Designing a minibinder against a Lachnospiraceae polymerase nucleotidyl transferase domain-containing protein

Target sequence: MCTKSELKIVLQEVENASKQLYGDKLNKIILYGSYARGDNTEESDIDIMIILDGDIDDVKKMRSLTAEMASNISIEQEVFLSIVLRDKKHFEDSLDFLPFYQNIEREGITVYG

Starting minibinder: QNKKDLREFLEEMIERVERRAKRKIDIIRDAAENARREVRDLLKEAKDSEEDEEAKERALEALEYLAEYELDFIIEQYKVQKKKFEEKLEEQ

Backbone model:
Amino acid sequence: MCTKSELKIVLQEVENASKQLYGDKLNKIILYGSYARGDNTEESDIDIMIILDGDIDDVKKMRSLTAEMASNISIEQEVFLSIVLRDKKHFEDSLDFLPFYQNIEREGITVYG
Amino acid sequence: QNKKDLREFLEEMIERVERRAKRKIDIIRDAAENARREVRDLLKEAKDSEEDEEAKERALEALEYLAEYELDFIIEQYKVQKKKFEEKLEEQ
Repeated sequence: MCTKSELKIVLQEVENASKQLYGDKLNKIILYGSYARGDNTEESDIDIMIILDGDIDDVKKMRSLTAEMASNISIEQEVFLSIVLRDKKHFEDSLDFLPFYQNIEREGITVYG
Repeated sequence: QNKKDLREFLEEMIERVERRAKRKIDIIRDAAENARREVRDLLKEAKDSEEDEEAKERALEALEYLAEYELDFIIEQYKVQKKKFEEKLEEQ
């Protein structure tokens, strides 16, 4: 189970790697799920949402590289990291309809942006 | 002994990635089924209203996003992560 100090290190690594990978397209990084609520267990993933400027095609071409980034950090920090990648338009347009995004707005902790 | 501990950790990571992917796929499948049911209900209720047409259109766009893009992303993420962990395991 990842401690608060270990979580801070992981979130910094995610931010640093994301800035390098996405550059100016990087809009927001949000910690969500059990680690954001504080009810995490040994079986919990560290759940991250990354929002990119641009459209769905920009997001689609970054899928594999994002998965590689998440895997590298997971290996280096020995944590279970889960990253969800979204375009800004979909996130903003879906807030009224999708409880998943509403929960992120309510409970999420902004890491970047 | 440290090599033994690292090998066990990487093997656990591979198992967790597989369990995570299966769980997320089930969640998306259930969400798509619920969204499909919701759209069906909207079609019954909203046949006479312009405001309901906009809500229906936005719900269909959200459903299309889930069905076409989110599932593909989860599967691709699983494949890449599993491969990375397996490659690291082989290096040990």

All structures and outcomes here came from computation, and none was measured in an experiment.

1. The first round changed binder arginine 58 to alanine and glutamate 76 to lysine. Arg58 had paired with target Asp96 and touched Phe97, while Glu76 lay against target Arg63. The calculation showed no preference, so the starting design stayed. Ala58 had no steady contact and Lys76 put like charge near Arg63, but a new salt bridge from binder Asp72 to that arginine may have compensated.

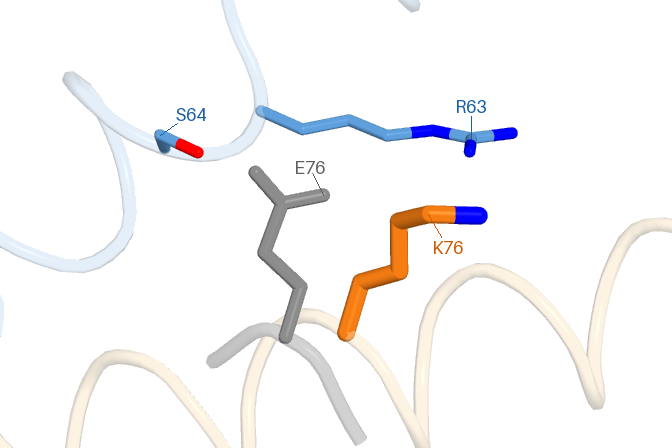
Glutamate 76 to lysine near target Arg63 and Ser64, with the old side chain gray, the new one orange and target residues blue. The close-ups each come from a single predicted structure, whose polar contacts are dashed; the text goes by what most predictions agree on, which may be fewer bonds.

2. Arginine 16 to leucine, alanine 62 to tryptophan and glutamate 76 to aspartate came together. The old residues had touched target Glu43 and Phe80, Ser94 (faintly), and Arg63, respectively. Predicted binding was about the same, and nothing was kept. Trp62 reached target His90, Asp93 and Phe97, and Asp76 paired with Arg63, but Leu16 only grazed Phe80, so gains and losses may have cancelled.

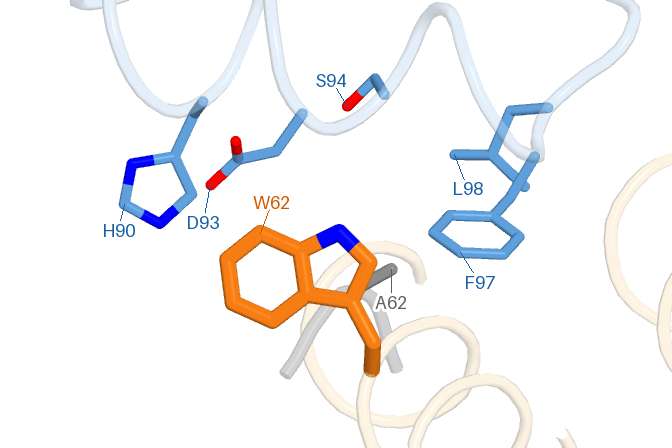
Alanine 62 to tryptophan beside target His90, Asp93 and Phe97.

3. Next were glutamate 70 to aspartate and glutamine 77 to histidine. Glu70 had formed a salt bridge with target Arg86; Gln77 had touched target Ala67 and hydrogen-bonded to the Ile83 backbone. The modelled interface improved, and both were carried forward. Asp70 kept the bridge and added hydrogen bonds to target His90 and Tyr101, while His77 rested on Ala67 and Ile83. The shorter acid plausibly fitted that polar cluster better, though neither substitution was tried alone.

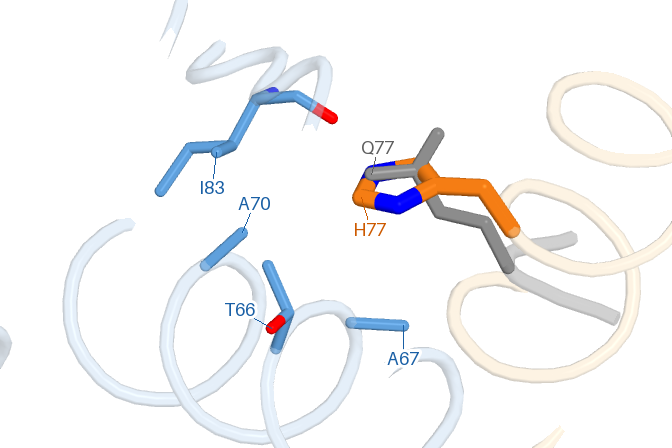
Glutamine 77 to histidine near target Ala67 and Ile83.

4. Tyrosine 69 to phenylalanine removed the hydroxyl from a ring lying against target Ile56, Arg86 and His90. This was favored by the calculation and joined the best design so far. Phe69 held those contacts and also reached target Val59 and Lys60. A plain ring probably settled more easily among these branched side chains and the greasy stems of the charged ones.

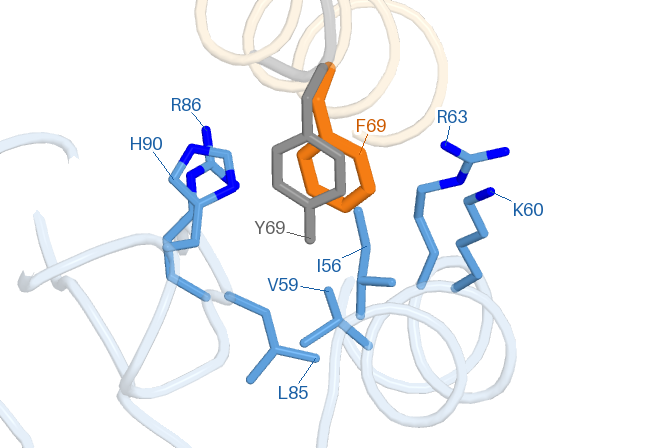
Tyrosine 69 to phenylalanine among target Ile56, Val59, Lys60, Arg86 and His90.

5. Leucine 10 to alanine was combined with phenylalanine 69 to asparagine. Leu10 had brushed target Ile75, and Phe69 occupied the patch just described. The pair was strongly disfavored and dropped. No reliable binding arrangement emerged, leaving no new contacts to inspect. A polar amide may have suited that patch poorly, or trimming Leu10 may have loosened the binder's own packing.

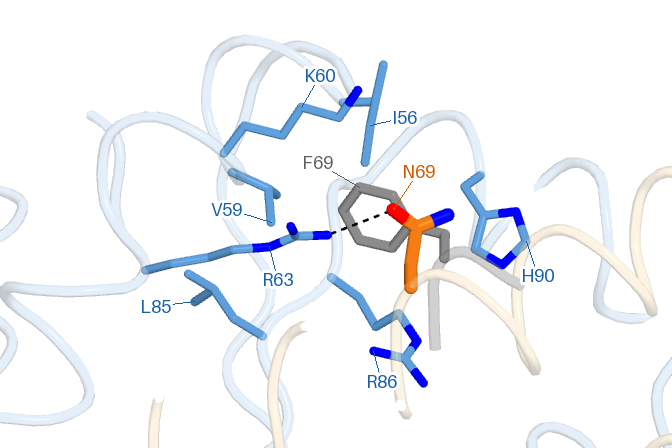
Phenylalanine 69 to asparagine, with target Ile56, Val59, Lys60, Arg86 and His90.

6. This round took arginine 16 to tryptophan and lysine 84 to valine. Arg16 had been salt-bridged to target Glu43, and Lys84 had touched target Ser71. The design was predicted to bind more tightly and became the best so far. Trp16 spread across target Asp45, Phe80, Leu81 and Ser82, while Val84 stayed on Ser71. The broad indole was the likelier contributor, covering the target strand's edge, but it was not isolated.

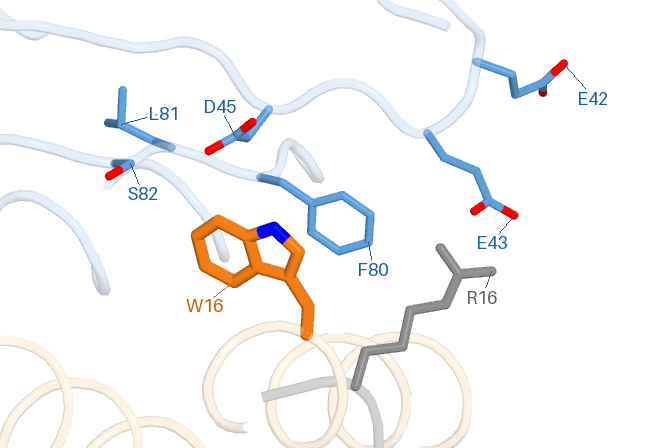
Arginine 16 to tryptophan near target Glu43, Asp45, Phe80, Leu81 and Ser82.

7. Alanine 62 to arginine went in with glutamine 81 to alanine. Ala62 had grazed target Phe97, and Gln81 had hydrogen-bonded to the backbone of target Leu81. The modelled interface held level, so neither was adopted. Arg62 paired with target Asp93 but also approached the like-charged Lys89, and Ala81 only skimmed target Ala67 and Ser71. Repulsion and the lost hydrogen bond may have offset the new bridge.

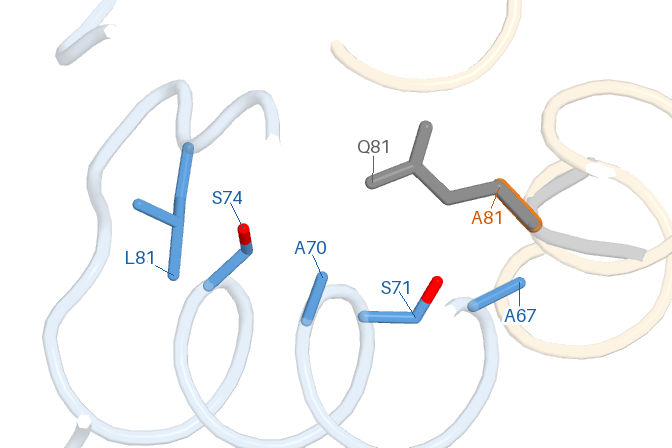
Glutamine 81 to alanine beside target Ala67, Ser71 and Leu81.

8. The substitutions were arginine 20 to proline and tyrosine 65 to phenylalanine. Arg20 had bridged target Asp45 and Asp47, and Tyr65 had leaned on target Ile56. Predicted binding weakened, and the pair was discarded. Phe65 kept its contact, whereas Pro20 touched Asp45 without either salt bridge. Proline cannot donate a backbone hydrogen bond and may have distorted the first helix.

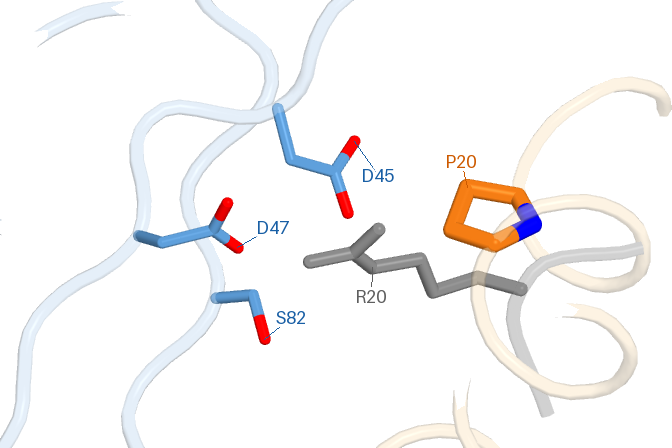
Arginine 20 to proline near target Asp45, Asp47 and Ser82.

9. Arginine 20 to histidine, at the same acidic pair, accompanied phenylalanine 73 to methionine. Phe73 had contacted target Val59, Arg63, Val84, Leu85 and Arg86. The prediction hardly moved, and the best design so far stood. His20 scarcely reached Asp45, and Met73 retained Val59, Arg63 and Arg86. A flexible hydrophobic chain apparently replaced the ring adequately, and the Arg20 bridges looked dispensable.

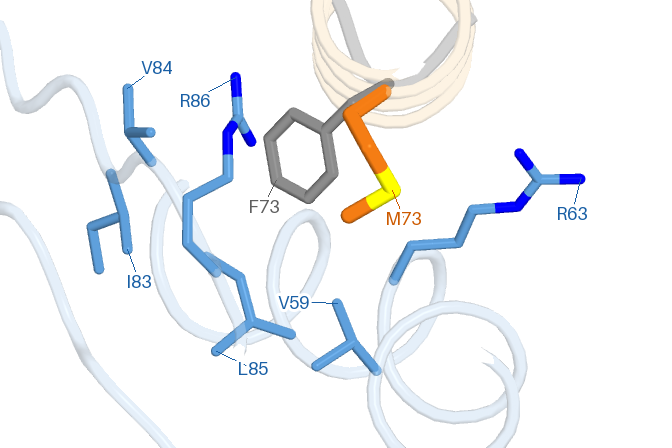
Phenylalanine 73 to methionine among target Val59, Arg63, Val84, Leu85 and Arg86.

10. This round changed tryptophan 16 to tyrosine, alanine 59 to leucine and glutamate 76 to methionine. Trp16 had covered target Asp45 and Phe80 through Ser82, Ala59 had touched target Phe97, and Glu76 had hydrogen-bonded to target Ser64. The modelled interface deteriorated sharply, and all were rejected. Tyr16 found no steady partner, Leu59 remained on Phe97, and Met76 lay against target Arg63. Losing the indole was a plausible cause, though the other changes could have contributed.

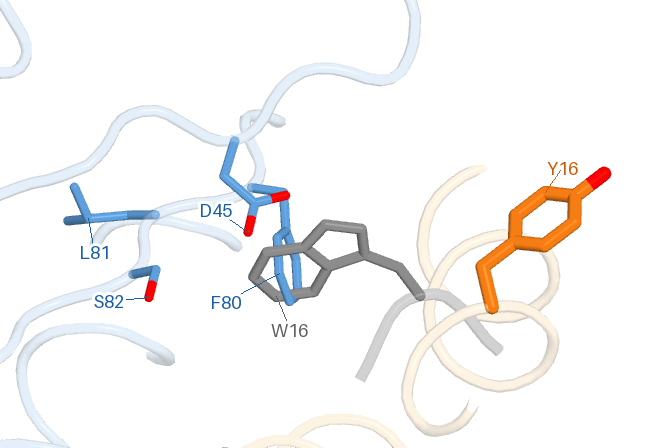
Tryptophan 16 to tyrosine, with target Asp45, Phe80, Leu81 and Ser82.

11. Arginine 20 to asparagine was tried alone, replacing the partner of target Asp45 and Asp47. Binding was predicted to be essentially unchanged, and arginine stayed. Asn20 made only slight contact with Asp45, but binder Lys24 picked up a salt bridge to it. That backup may explain the tolerance, and it suggests round 8 suffered from something beyond lost charge.

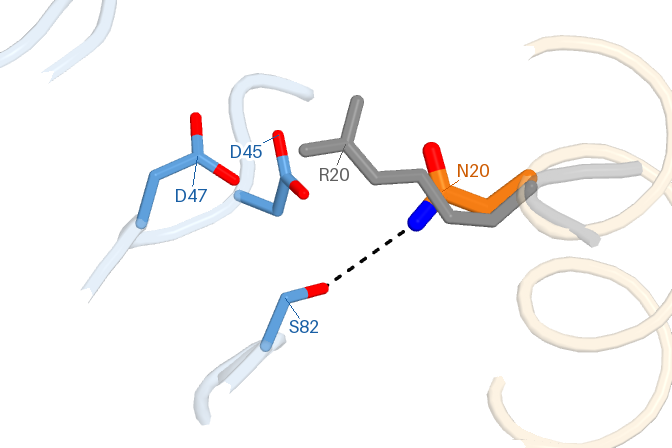
Arginine 20 to asparagine beside target Asp45 and Asp47.

12. Glutamate 12 to leucine was paired with alanine 35 to histidine. Glu12 had rested on target Phe80, and Ala35 had just reached target Phe97. The calculation disfavored the pair, which was set aside. Leu12 merely brushed Phe80. His35 met Phe97, but binder Val39 lost its contact with that ring, hinting that the larger residue crowded the site.

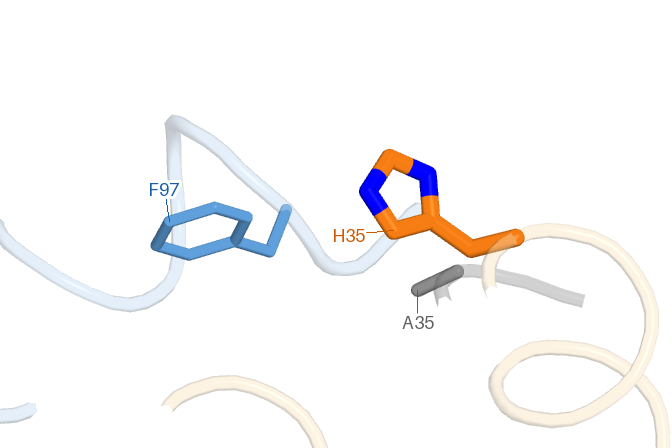
Alanine 35 to histidine next to target Phe97.

13. Alanine 31 to glycine, leucine 66 to isoleucine and phenylalanine 69 to alanine followed. Ala31 had grazed target Leu98, Leu66 had touched target His90, Asp93, Ser94 and Phe97, and Phe69 had filled the patch around target Ile56. The calculation was indifferent, and none was retained. Gly31 still grazed Leu98, Ile66 kept only Asp93 and Ser94, and Ala69 faintly touched Ile56 and His90. The contacts do not explain this tolerance, but losing the ring alone was probably not what undid round 5.

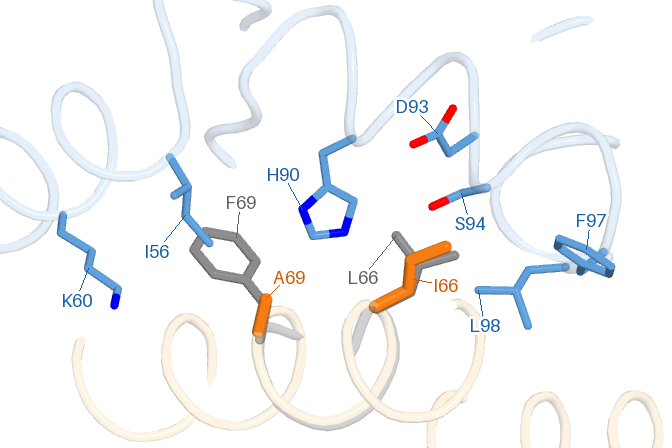
Leucine 66 to isoleucine and phenylalanine 69 to alanine near target Ile56, His90, Asp93, Ser94 and Phe97.

14. Aspartate 72 to glutamine came with tyrosine 78 to leucine. Asp72 had lightly touched target Arg63, and Tyr78 had hydrogen-bonded to target Ser82. This variant was predicted to bind more weakly and went no further. Neither new residue held a steady contact, and binder Glu76 lost its bond to target Ser64. Removing the tyrosine hydroxyl, or an acid near Arg63, could account for the decline.

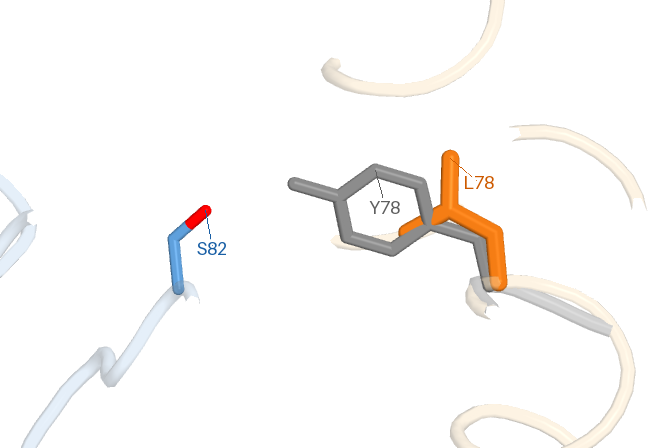
Tyrosine 78 to leucine near target Ser82.

15. Phenylalanine 9 to aspartate, tryptophan 16 to tyrosine and phenylalanine 85 to leucine were combined. Phe9 had touched target Glu78, Trp16 the strand around target Phe80, and Phe85 target Ser71, Ser74 and Ile75. Predicted binding fell steeply, so the set was abandoned. Asp9 had no steady partner, Tyr16 touched Phe80 and hydrogen-bonded to the target Asp45 backbone, and Leu85 kept only Ile75. Reduced aromatic coverage probably hurt, as might an acid near Glu78.

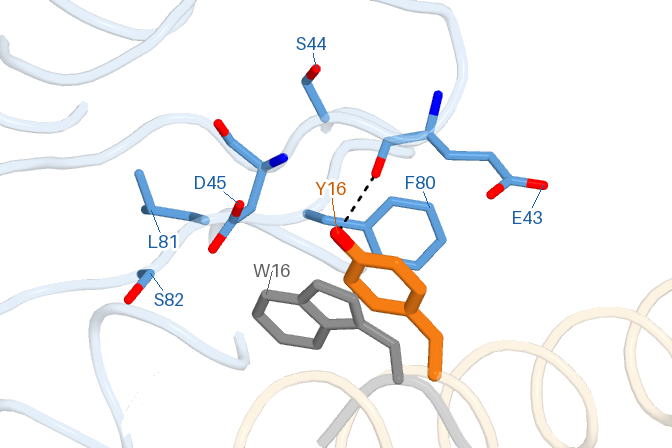
Tryptophan 16 to tyrosine near target Asp45, Phe80, Leu81 and Ser82.

16. Leucine 10 to tryptophan and glutamate 12 to proline altered residues touching target Ile75 and Phe80, respectively. The calculation heavily disfavored them, and neither was kept. The model could not place the binder with confidence. Proline may have disrupted the first helix, or tryptophan may have been too bulky for Leu10's space.

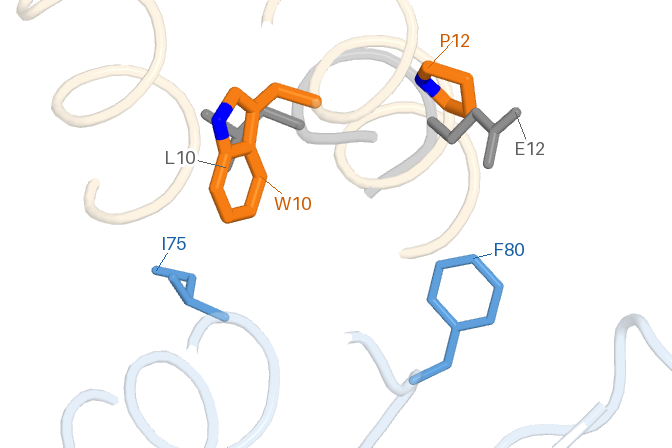
Leucine 10 to tryptophan and glutamate 12 to proline, with target Ile75 and Phe80.

17. Methionine 13 to leucine joined alanine 62 to lysine. Met13 had lain against target Phe80, and Ala62 had skimmed target Phe97. The modelled interface improved, giving a new best design so far. Leu13 stayed on Phe80, which binder Phe9 now also reached, and Trp16 gained a hydrogen bond to target Asp45. Lys62 touched Phe97 and paired with target Asp93, without the like-charge contact seen for arginine. Either substitution could have supplied the gain.

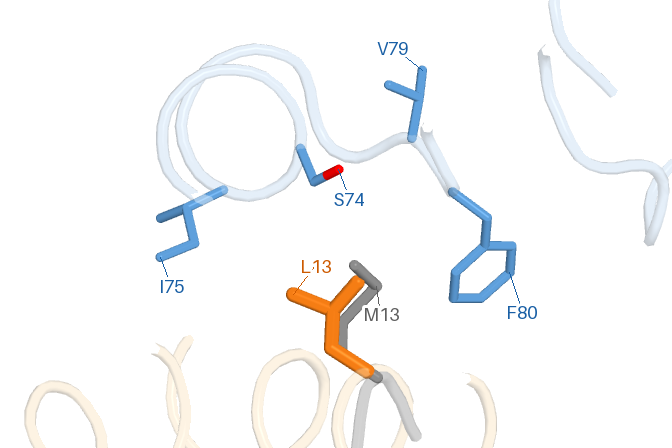
Methionine 13 to leucine beside target Ile75, Val79 and Phe80.

18. Valine 17 to alanine, lysine 24 to arginine and isoleucine 27 to glutamine came together. Only Lys24 had a steady contact, a hydrogen bond to target Tyr32. Tighter binding was predicted, and all three were kept. Arg24 lay against target Phe100, and binder Arg23 gained a salt bridge to target Asp45. Arginine's flat, charged tip can suit an aromatic face, although Ala17 and Gln27, still without steady contacts, may have helped indirectly.

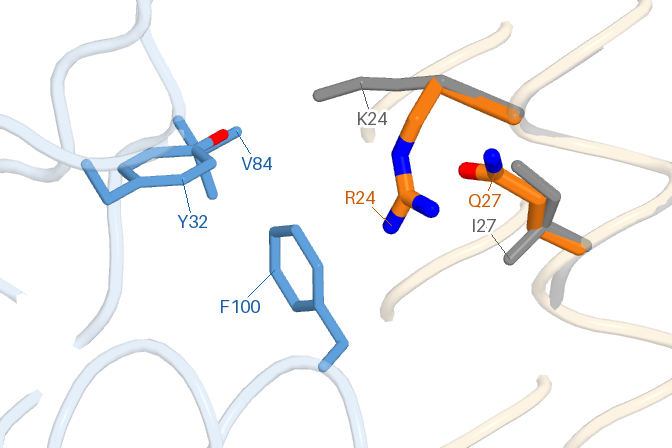
Lysine 24 to arginine and isoleucine 27 to glutamine near target Tyr32, Val84 and Phe100.

The round 18 design was the overall best. It carried the substitutions from rounds 3, 4, 6, 17 and 18, had a confidently modelled interface, and was predicted to bind far more tightly than the start.

Final minibinder: QNKKDLREFLEELIEWAERRAKRRIDQIRDAAENARREVRDLLKEAKDSEEDEEAKERALEKLEYLAEFDLDFIIEHYKVQKKVFEEKLEEQ

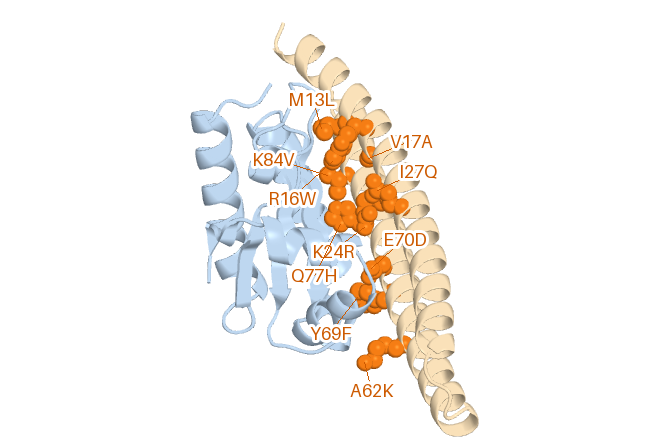
The final complex, with the target pale blue, the binder pale orange and side chains that differ from the start as orange spheres.

For this target, the predictions favor hydrophobic coverage supported by well-placed polar groups. On the binder's first helix, Phe9, Leu10, Leu13 and Trp16 covered the region around target Ile75 and Phe80, with Trp16 extending to Ser82. On the second, Phe69 and Phe73 lay around target Ile56, Val59, Arg63 and Arg86, and Val80, Val84 and Phe85 followed the target helix from Ser64 to Ile75. Phenylalanine at 69 was the only isolated gain, yet alanine there and methionine at 73 were tolerated in combinations.

The favored polar residues were a short acid at binder position 70 for target Arg86, His90 and Tyr101, lysine at 62 for target Asp93, and arginine at 24 against target Phe100, each adopted alongside other changes. The charge at binder position 20 was replaceable.

The calculations argue against proline in the first helix, replacing Leu10, tyrosine in place of Trp16, asparagine at 69, acid at 9, extra bulk at 35 and losing Tyr78. Each warning came from a round with several substitutions, so individual blame remains uncertain.